The target is molybdopterin adenylyltransferase from bacteria, possibly one domain of it.

Target sequence: MADAGEYDIIFTSGGTGLSPRDVTPEATLAAIERPVPGIPEAMRTASLEITPRAMLSRAVAGLRGKTLIINLPGSPKAALENVQVFLPTLEHAVETLRGDAHECADNT

Starting design, an 81-residue minibinder: MEELARRIARLVRDYFRERGKRVNRIVLILKEDDVGGRPDAVRVYILILGPNYSRLSIVDKPASESAKEFSKRKILEAASQ

Folding the sequences together gives this model.
């Protein structure tokens, strides 16, 4: 096994709505080096099945080094639901961070 | 707030462990606005879960920082190590 267990994951909760003080996406964009837009897209897709208000989420996700940073909703229930809904996608992202080369896009 | 963070971390670790994988460190940054009923008061709860330890920090935004500056700084600090 390559360097298993060397990943860091940062979840944030709150601050992803439309209020002027909802600044978590901007703070996150300032911290990441490479966006991973598929993660918040999957989260919004799942949440839209529950409520149309999910379209108003400005959540982002991205990479800084070997750290994956993901914005979650502020509601405890919604945060847990979002984590459970996209865990298979997150698993693949973490595998890519581990350097499992057969999944690497650099081979075009 | 702490209970939410621990539940998220357990879900993630259990999911990866079931698949023979491990995650080194999980950090939860939970933002609470309007602390004590004051609209400008912001608090973050930072739970760090390593392989054999956990740490909880509770940090109030200083008056000298905007909410954006504070949130950015806490995320950068967590992402930097």
């Amino acid at each position: 096994m390559a360097d298993a267990g060397e990943y860091d994951i940062i979840f944030t909760s709150g601050g992803t709505g439309l209020s002027p003080r909802d600044v978590t996406p901007e703070a996150t964009l300032a911290a990441i080096e490479r966006p991973v837009p598929g993660i918040p897209e999957a989260m919004r897709t799942a949440s839209l099945e529950i409520t149309p208000r999910a379209m108003l989420s400005r959540a982002v996700a991205g990479l800084r080094g070997k750290t994956l940073i993901i914005n979650l909703p502020g509601s405890p229930k919604a945060a847990l639901e979002n984590v459970q809904v996209f865990l298979p996608t997150l698993e693949h992202a973490v595998e890519t961070l581990r350097g499992d080369a057969h999944e690497c896009a650099d081979n075009t | 707030m702490e209970e939410l963070a621990r539940r998220i971390a357990r879900l993630v670790r259990d999911y990866f462990r079931e698949r023979g994988k491990r995650v080194n460190r999980i950090v939860l940054i939970l933002k609470e606005d309007d602390v004590g009923g004051r609209p400008d008061a912001v608090r973050v709860y930072i739970l760090i879960l390593g392989p054999n330890y956990s740490r909880l920090s509770i940090v109030d935004k200083p008056a000298s920082e905007s909410a954006k500056e504070f949130s950015k700084r806490k995320i950068l600090e967590a992402a930097s190590q």

Every structure and binding effect described here is computed; none is a laboratory finding.

Round 1: R22K, D34M, A79G

What do these three replacements do together? In the binder's loops, Arg22 lies lightly against the target's Ala4, Gly5 and Tyr7, and Asp34 forms a salt bridge with the target's Arg21. In helix 2, Ala79 makes slight contact with the target's Ile10, Arg64 and Thr67.

Result: Affinity is expected to stay about the same, so the starting design remains the best design so far. Met34 now packs against Arg21, Lys22 has no lasting contact, and Gly79 only grazes Ile10. Met34's packing may make up for the lost charge pair, but the three effects cannot be separated.

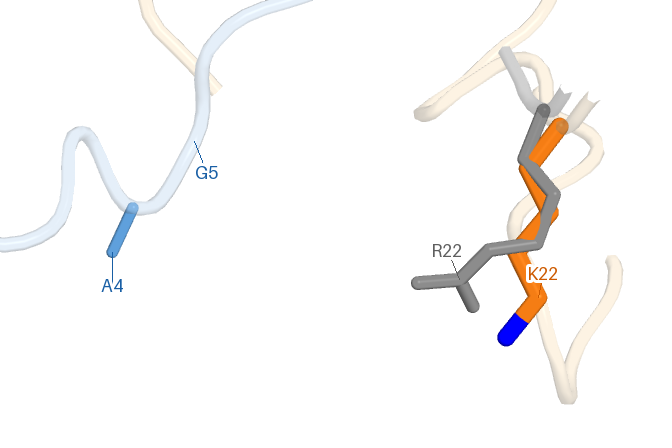
Close-up of R22K, with the old side chain gray, the new one orange and the target's residues, Ala4 and Gly5, blue. Throughout, dashed lines are the polar contacts of just the one model drawn; some don't hold up in repeat predictions, and the text doesn't count them.

Round 2: I29A

How much does one side chain in strand 1 matter? Ile29 packs on the target's Ile10, while its backbone hydrogen-bonds with the backbones of the target's Phe11 and Ser13.

Result: This replacement is expected to reduce affinity sharply, and the best design so far is unchanged. Ala29 keeps the backbone pairing but loses the packing on Ile10. Since I29A is the only change, the likely reason is that alanine is too small to fill the greasy space beside Ile10.

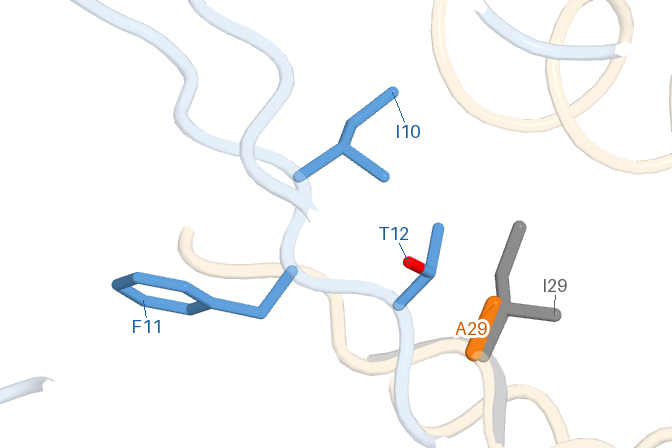
Close-up of I29A beside the target's Ile10, Phe11 and Thr12.

Round 3: D34N, I75R, L76W

Here a loop and helix 2 change together. Asp34 pairs with the target's Arg21. Ile75 packs on the target's Thr12, Ala27 and Ile69, and its neighbor Leu76 on Ala31 and Arg64. What follows from an amide, a positive charge and a large aromatic ring in their places?

Result: A large loss of affinity is expected, and the best design so far stands. None of the three new residues keeps a steady target contact, and Ile29 also loses its packing on Ile10. A charged arginine probably suits the oily surroundings of position 75 poorly, though the blame cannot be divided among the three.

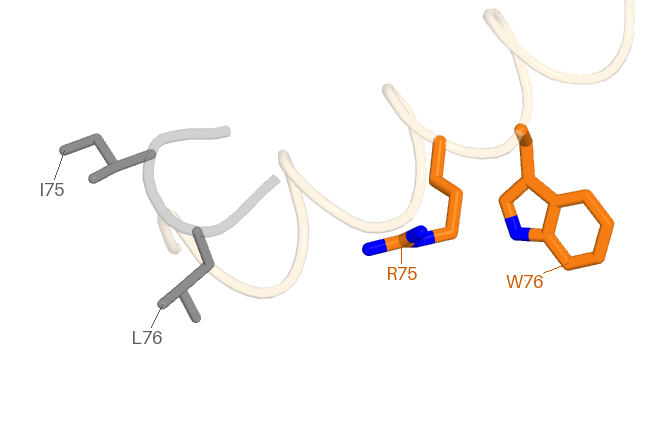
Close-up of I75R and L76W, the old binder laid onto the new pose, with no target residue close enough to be drawn.

Round 4: R25Y

Arg25, at the start of strand 1, forms a salt bridge with the target's Asp8 and packs on it. Its backbone also hydrogen-bonds to Asp8 and Ile9. Can tyrosine take over?

Result: R25Y is expected to reduce affinity, so it is not carried forward. Tyr25 packs on the target's Glu6 and Tyr7 and keeps backbone bonds to Asp8 and Ile9, but the salt bridge is gone. Tyrosine has no positive charge to offer Asp8, which is the likely cost.

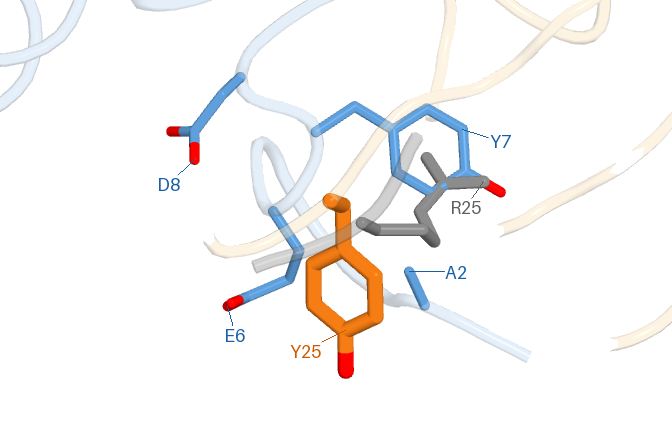
Close-up of R25Y with the target's Ala2, Glu6, Tyr7 and Asp8.

Round 5: R7F, N24T, I26Y

Arg7, in helix 1, packs on the target's Leu80. Asn24, in a loop, packs on Glu6, pairs backbone to backbone with Tyr7 and hydrogen-bonds to Asp8. Ile26, in strand 1, packs on Phe11. What if all three are replaced?

Result: Affinity is expected to fall, and the best design so far holds its place. Phe7 still packs on Leu80, and Tyr26 covers Ile9 and Phe11. Thr24, however, loses every former contact and meets Val94 instead. The lost hydrogen bonds at position 24 are a plausible cause, but not an isolated one.

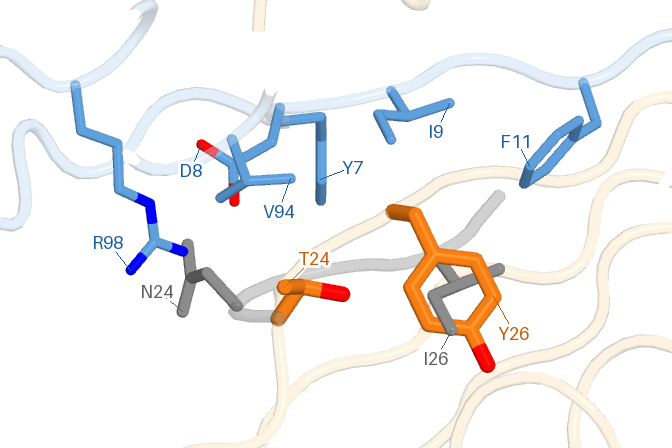
Close-up of N24T and I26Y, the old binder laid onto the new pose, with the target's Tyr7, Asp8, Ile9, Phe11, Val94 and Arg98.

Round 6: L28P

Leu28 is in strand 1, packing on the target's Phe11. Proline is smaller and cannot donate a backbone hydrogen bond. Is that a problem here?

Result: L28P is expected to enhance affinity, and it is carried forward in the new best design so far. Pro28 makes only slight contact with Phe11, while Ala78 in helix 2 gains packing on Ile10. Leu28 had no backbone hydrogen bond to the target to lose, which may explain why proline is tolerated; the contacts do not explain the gain.

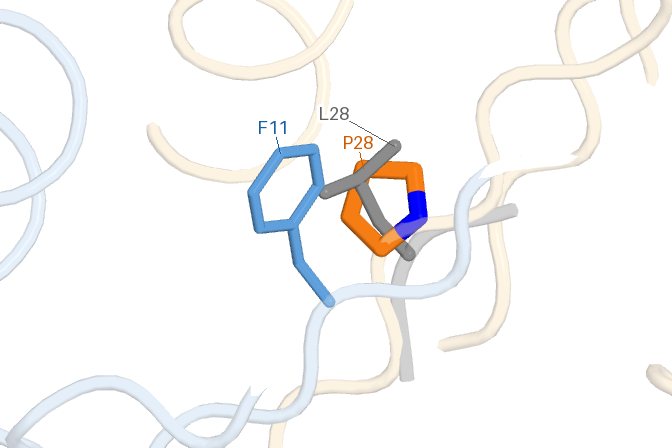
Close-up of L28P beside the target's Phe11.

Round 7: D33N

Asp33, near the end of strand 1, lies close to the target's Asp22, which carries the same negative charge. Does removing the binder's charge help?

Result: Hardly any change in affinity is expected, and the best design so far stays as it was. Asn33 has no steady target contact. The repulsion from Asp22 was probably too weak to matter much.

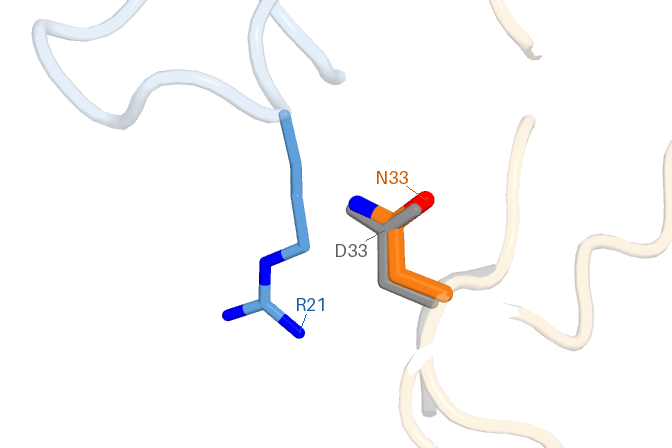
Close-up of D33N with the target's Arg21.

Round 8: R25L, K31E, K68Y

Arg25 pairs with the target's Asp8, as before. Lys31, also in strand 1, shares backbone hydrogen bonds with the target's Ser13. Lys68, in helix 2, packs on Val23 and Glu26. How does the binder fare with leucine, glutamate and tyrosine there?

Result: These replacements are expected to reduce affinity severely, and none is kept. Leu25 packs on Ile9 and Phe11 but leaves Asp8 without its charged partner. Glu31 has no steady contact, while Tyr68 packs on Val23, Glu26 and Ala27. Losing the positive charge at position 25 again looks costly, although the other two may contribute.

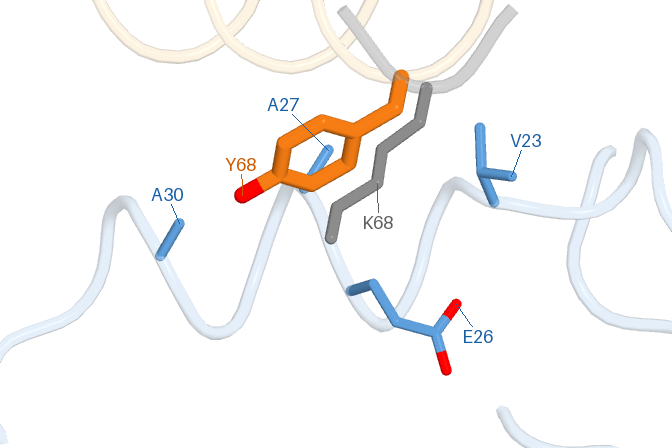
Close-up of K68Y with the target's Val23, Glu26, Ala27 and Ala30.

Round 9: V59A, K61R, A67R

Val59, in strand 3, and Lys61, in a loop, have no steady contact with the target. Ala67, in helix 2, just touches the target's Val23. Can changes at the margin of the interface matter?

Result: Together they are expected to enhance affinity, and all three join the best design so far. Arg67 packs on the target's Arg21 despite the like charges, while Ala59 and Arg61 remain without steady contact. Arginine's longer side chain gives it more reach than alanine, but the contacts do not show which replacement helps.

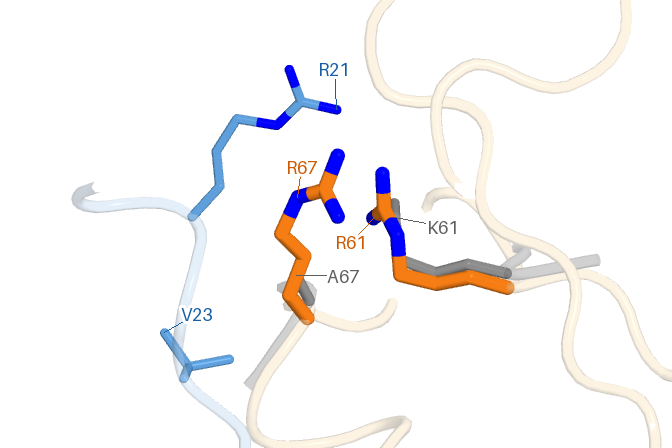
Close-up of A67R and K61R with the target's Arg21 and Val23.

Round 10: R7L, R25Y, D34N

Arg7 packs on the target's Leu80, Arg25 pairs with Asp8, and Asp34 pairs with Arg21. What happens when all three charges go at once?

Result: Affinity is expected to drop steeply, leaving the best design so far in place. Leu7 still packs on Leu80, but Tyr25 and Asn34 have no steady contact. The binder shifts, and Ile8 and Val12 lose their packing on Phe11. Without two charge pairs the binder may be poorly anchored, though no single replacement can be blamed.

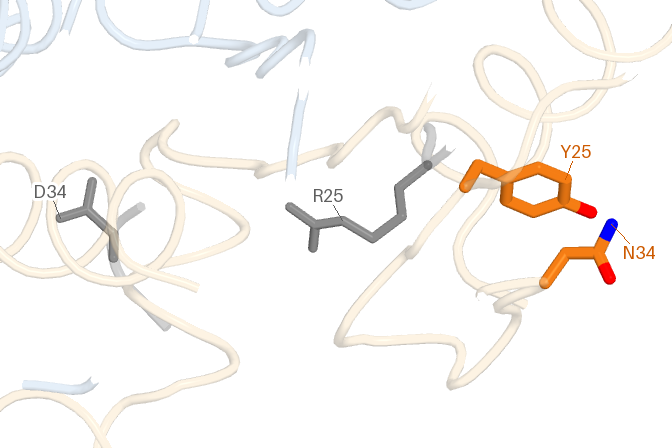
Close-up of R25Y and D34N, the old binder laid onto the new pose, with no target residue close enough to be drawn.

Round 11: R22M, R25Y, D33Q

Arg22 lightly touches the target's Asp3, Ala4 and Gly5. Arg25 pairs with Asp8, and Asp33 now forms a salt bridge with Arg21. What does a set of uncharged side chains do?

Result: The set is expected to reduce affinity by a wide margin, so nothing is carried forward. None of the new residues holds a steady contact, and the binder shifts, again losing helix 1 packing on Phe11. The missing charge pairs are a likely factor, in unknown proportion.

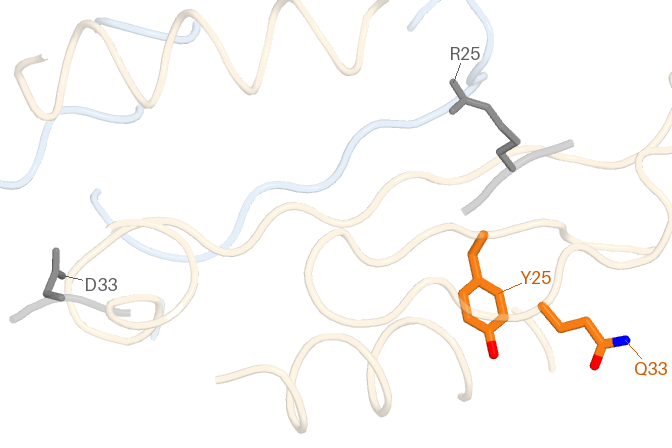
Close-up of R25Y and D33Q, the old binder laid onto the new pose, with no target residue close enough to be drawn.

Round 12: R10E, R67K, S71A

Arg10, in helix 1, has no steady target contact. In helix 2, Arg67 packs on the target's Arg21, and Ser71 lightly touches Ala27. Are these modest positions free to change?

Result: Apparently not as a set: affinity is expected to fall heavily, and the best design so far remains. The model settles on no reliable placement for the binder, so new contacts cannot be read, and the old ones do not explain the size of the loss.

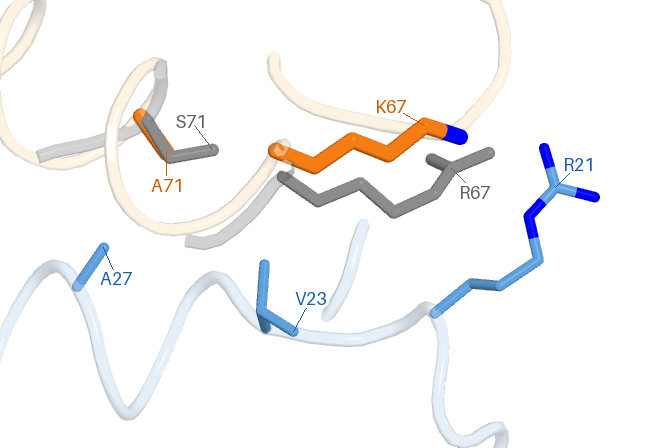
Close-up of R67K and S71A with the target's Arg21, Val23 and Ala27.

Round 13: Y15W, R25A, V27I

Tyr15, in helix 1, packs on the target's Leu87, Pro88 and Glu91. Arg25 pairs with Asp8. Val27, in strand 1, packs on Ile10 and shares backbone hydrogen bonds with Ile9 and Phe11. Do tryptophan, alanine and isoleucine preserve this?

Result: A severe loss of affinity is expected, and the replacements are dropped. Trp15 keeps Leu87 and Pro88, but Ala25 has no steady contact and Ile27 meets only Tyr7. The binder has shifted. Alanine cannot pair with Asp8, a likely part of the cause.

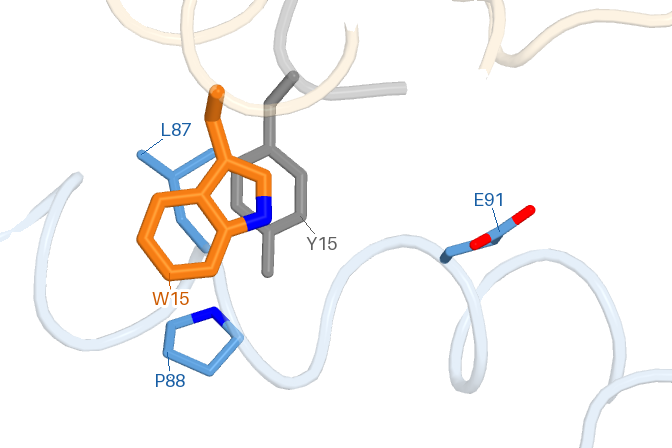
Close-up of Y15W with the target's Leu87, Pro88 and Glu91.

Round 14: R7Y, V23A, L76I

Arg7 packs on the target's Leu80, the loop residue Val23 on Asp8 and Ile9, and Leu76, in helix 2, on Ala31 and Arg64. What do these changes of size and shape do?

Result: They are expected to reduce affinity greatly, and the best design so far is kept. Tyr7 and Ile76 retain their predecessors' contacts, whereas Ala23 has none that last. Alanine's smaller side chain may leave Ile9 less covered, but the other two replacements are not cleared.

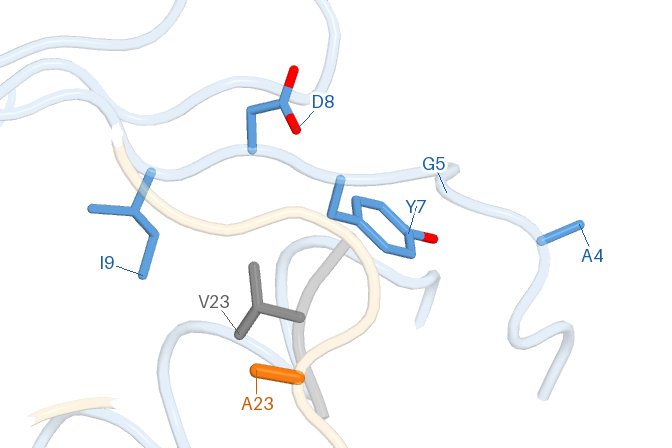
Close-up of V23A with the target's Ala4, Gly5, Tyr7, Asp8 and Ile9.

Round 15: Y15F, N24Y, K68H

Tyr15 packs on the target's Leu87, Pro88 and Glu91. Asn24 packs on Gly5 and Glu6 and hydrogen-bonds to Tyr7 and Asp8. Lys68 packs on Val23, Glu26 and Ala27. Can three different rings serve instead?

Result: Affinity is expected to be far lower, and none of the three is adopted. No dependable placement emerges, so the new contacts are unknown. A bulky tyrosine may fit badly where the smaller Asn24 sat, but this remains a guess.

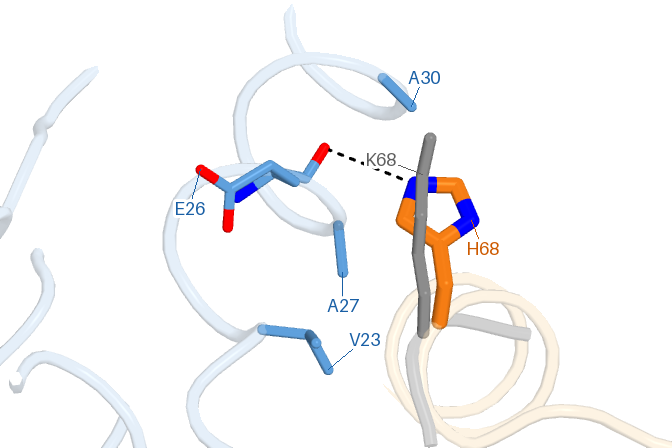
Close-up of K68H with the target's Val23, Glu26, Ala27 and Ala30.

Round 16: F16L, L30V, K31M

Phe16, in helix 1, packs on the target's Leu90, Glu91 and Val94. In strand 1, Leu30 just touches Ser13, and Lys31 shares backbone hydrogen bonds with it. What do three uncharged, mostly smaller side chains bring?

Result: The trio is expected to enhance affinity, and all of it enters the best design so far. Leu16 keeps only Leu90, Val30 packs on Ser13, and Met31 keeps the backbone pairing while adding packing on Gly14. Methionine, being uncharged, may lie more easily against Gly14, but the gain belongs to the set.

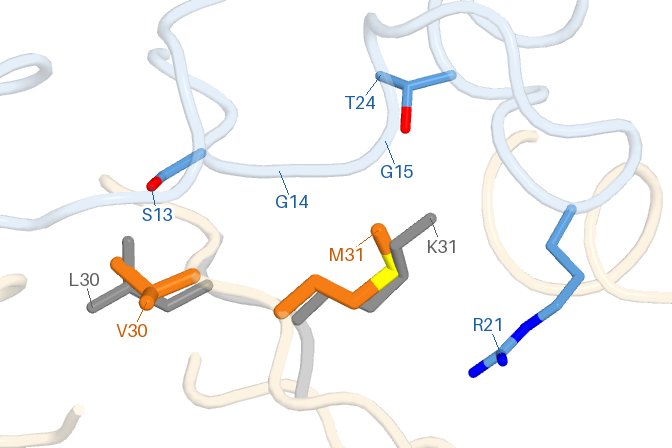
Close-up of K31M and L30V with the target's Ser13, Gly14, Gly15, Arg21 and Thr24.

Round 17: R19F, V27A, I75V

Arg19, in helix 1, forms a salt bridge with the target's Glu91. Val27 packs on Ile10 and pairs with the backbones of Ile9 and Phe11. Ile75 packs on Thr12, Ala27, Thr28 and Ile69. Can each be traded for something uncharged or smaller?

Result: The exchange is expected to reduce affinity drastically, so the best design so far stands. Phe19 has no steady contact, Val75 keeps only Ile69, and Ala27 retains its predecessor's contacts. Phenylalanine cannot pair with Glu91, and valine is smaller than isoleucine; either could contribute.

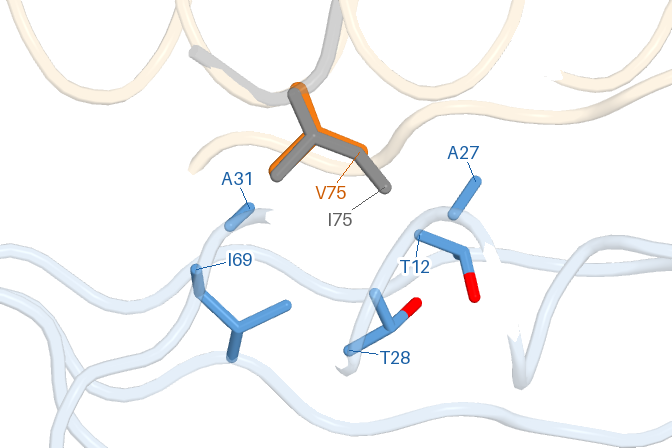
Close-up of I75V with the target's Thr12, Ala27, Thr28, Ala31 and Ile69.

What this target wants from a binder

The best design overall is the one from Round 16, carrying L28P, V59A, K61R, A67R, F16L, L30V and K31M. It is expected to bind far more strongly than the starting design.

Final design: MEELARRIARLVRDYLRERGKRVNRIVPIVMEDDVGGRPDAVRVYILILGPNYSRLSIADRPASESRKEFSKRKILEAASQ

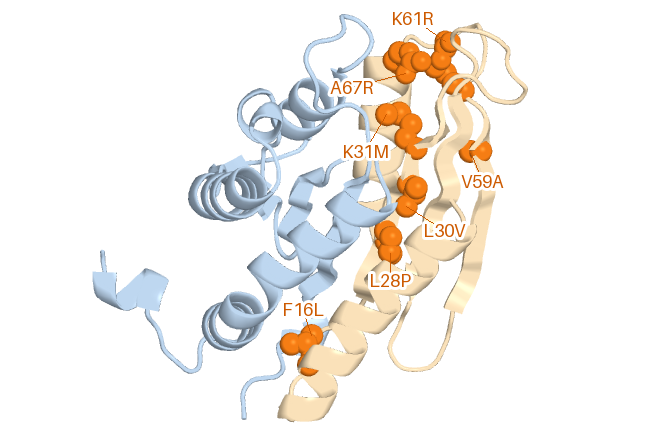
The whole final complex, target pale blue and binder pale orange, with side chains that differ from the start as orange spheres.

The predictions favor a positive charge at position 25, facing the target's Asp8. Tyrosine alone there is unfavorable, and every set that removes Arg25 also fares worse. Position 29 needs a bulky greasy side chain against Ile10; alanine is too little even with the backbone pairing intact.

Other lessons are less certain because replacements came together. Isoleucine at 75 and leucine at 76 look worth keeping against the target's Thr12, Ala27, Ala31 and Ile69, and so do Asn24 near Tyr7 and Asp8 and Arg19 facing Glu91. Position 16 accepts leucine, and position 31 seems to accept methionine, while the set with glutamate there does poorly.

Proline is favored at 28, and losing the charge at 33 alone matters little. Asp34 is ambiguous: methionine appears in a neutral set, asparagine only in poor ones. The main things to avoid are stripping the charge that meets Asp8, shrinking the side chain on Ile10 and, more tentatively, placing a charge in the greasy contact at 75.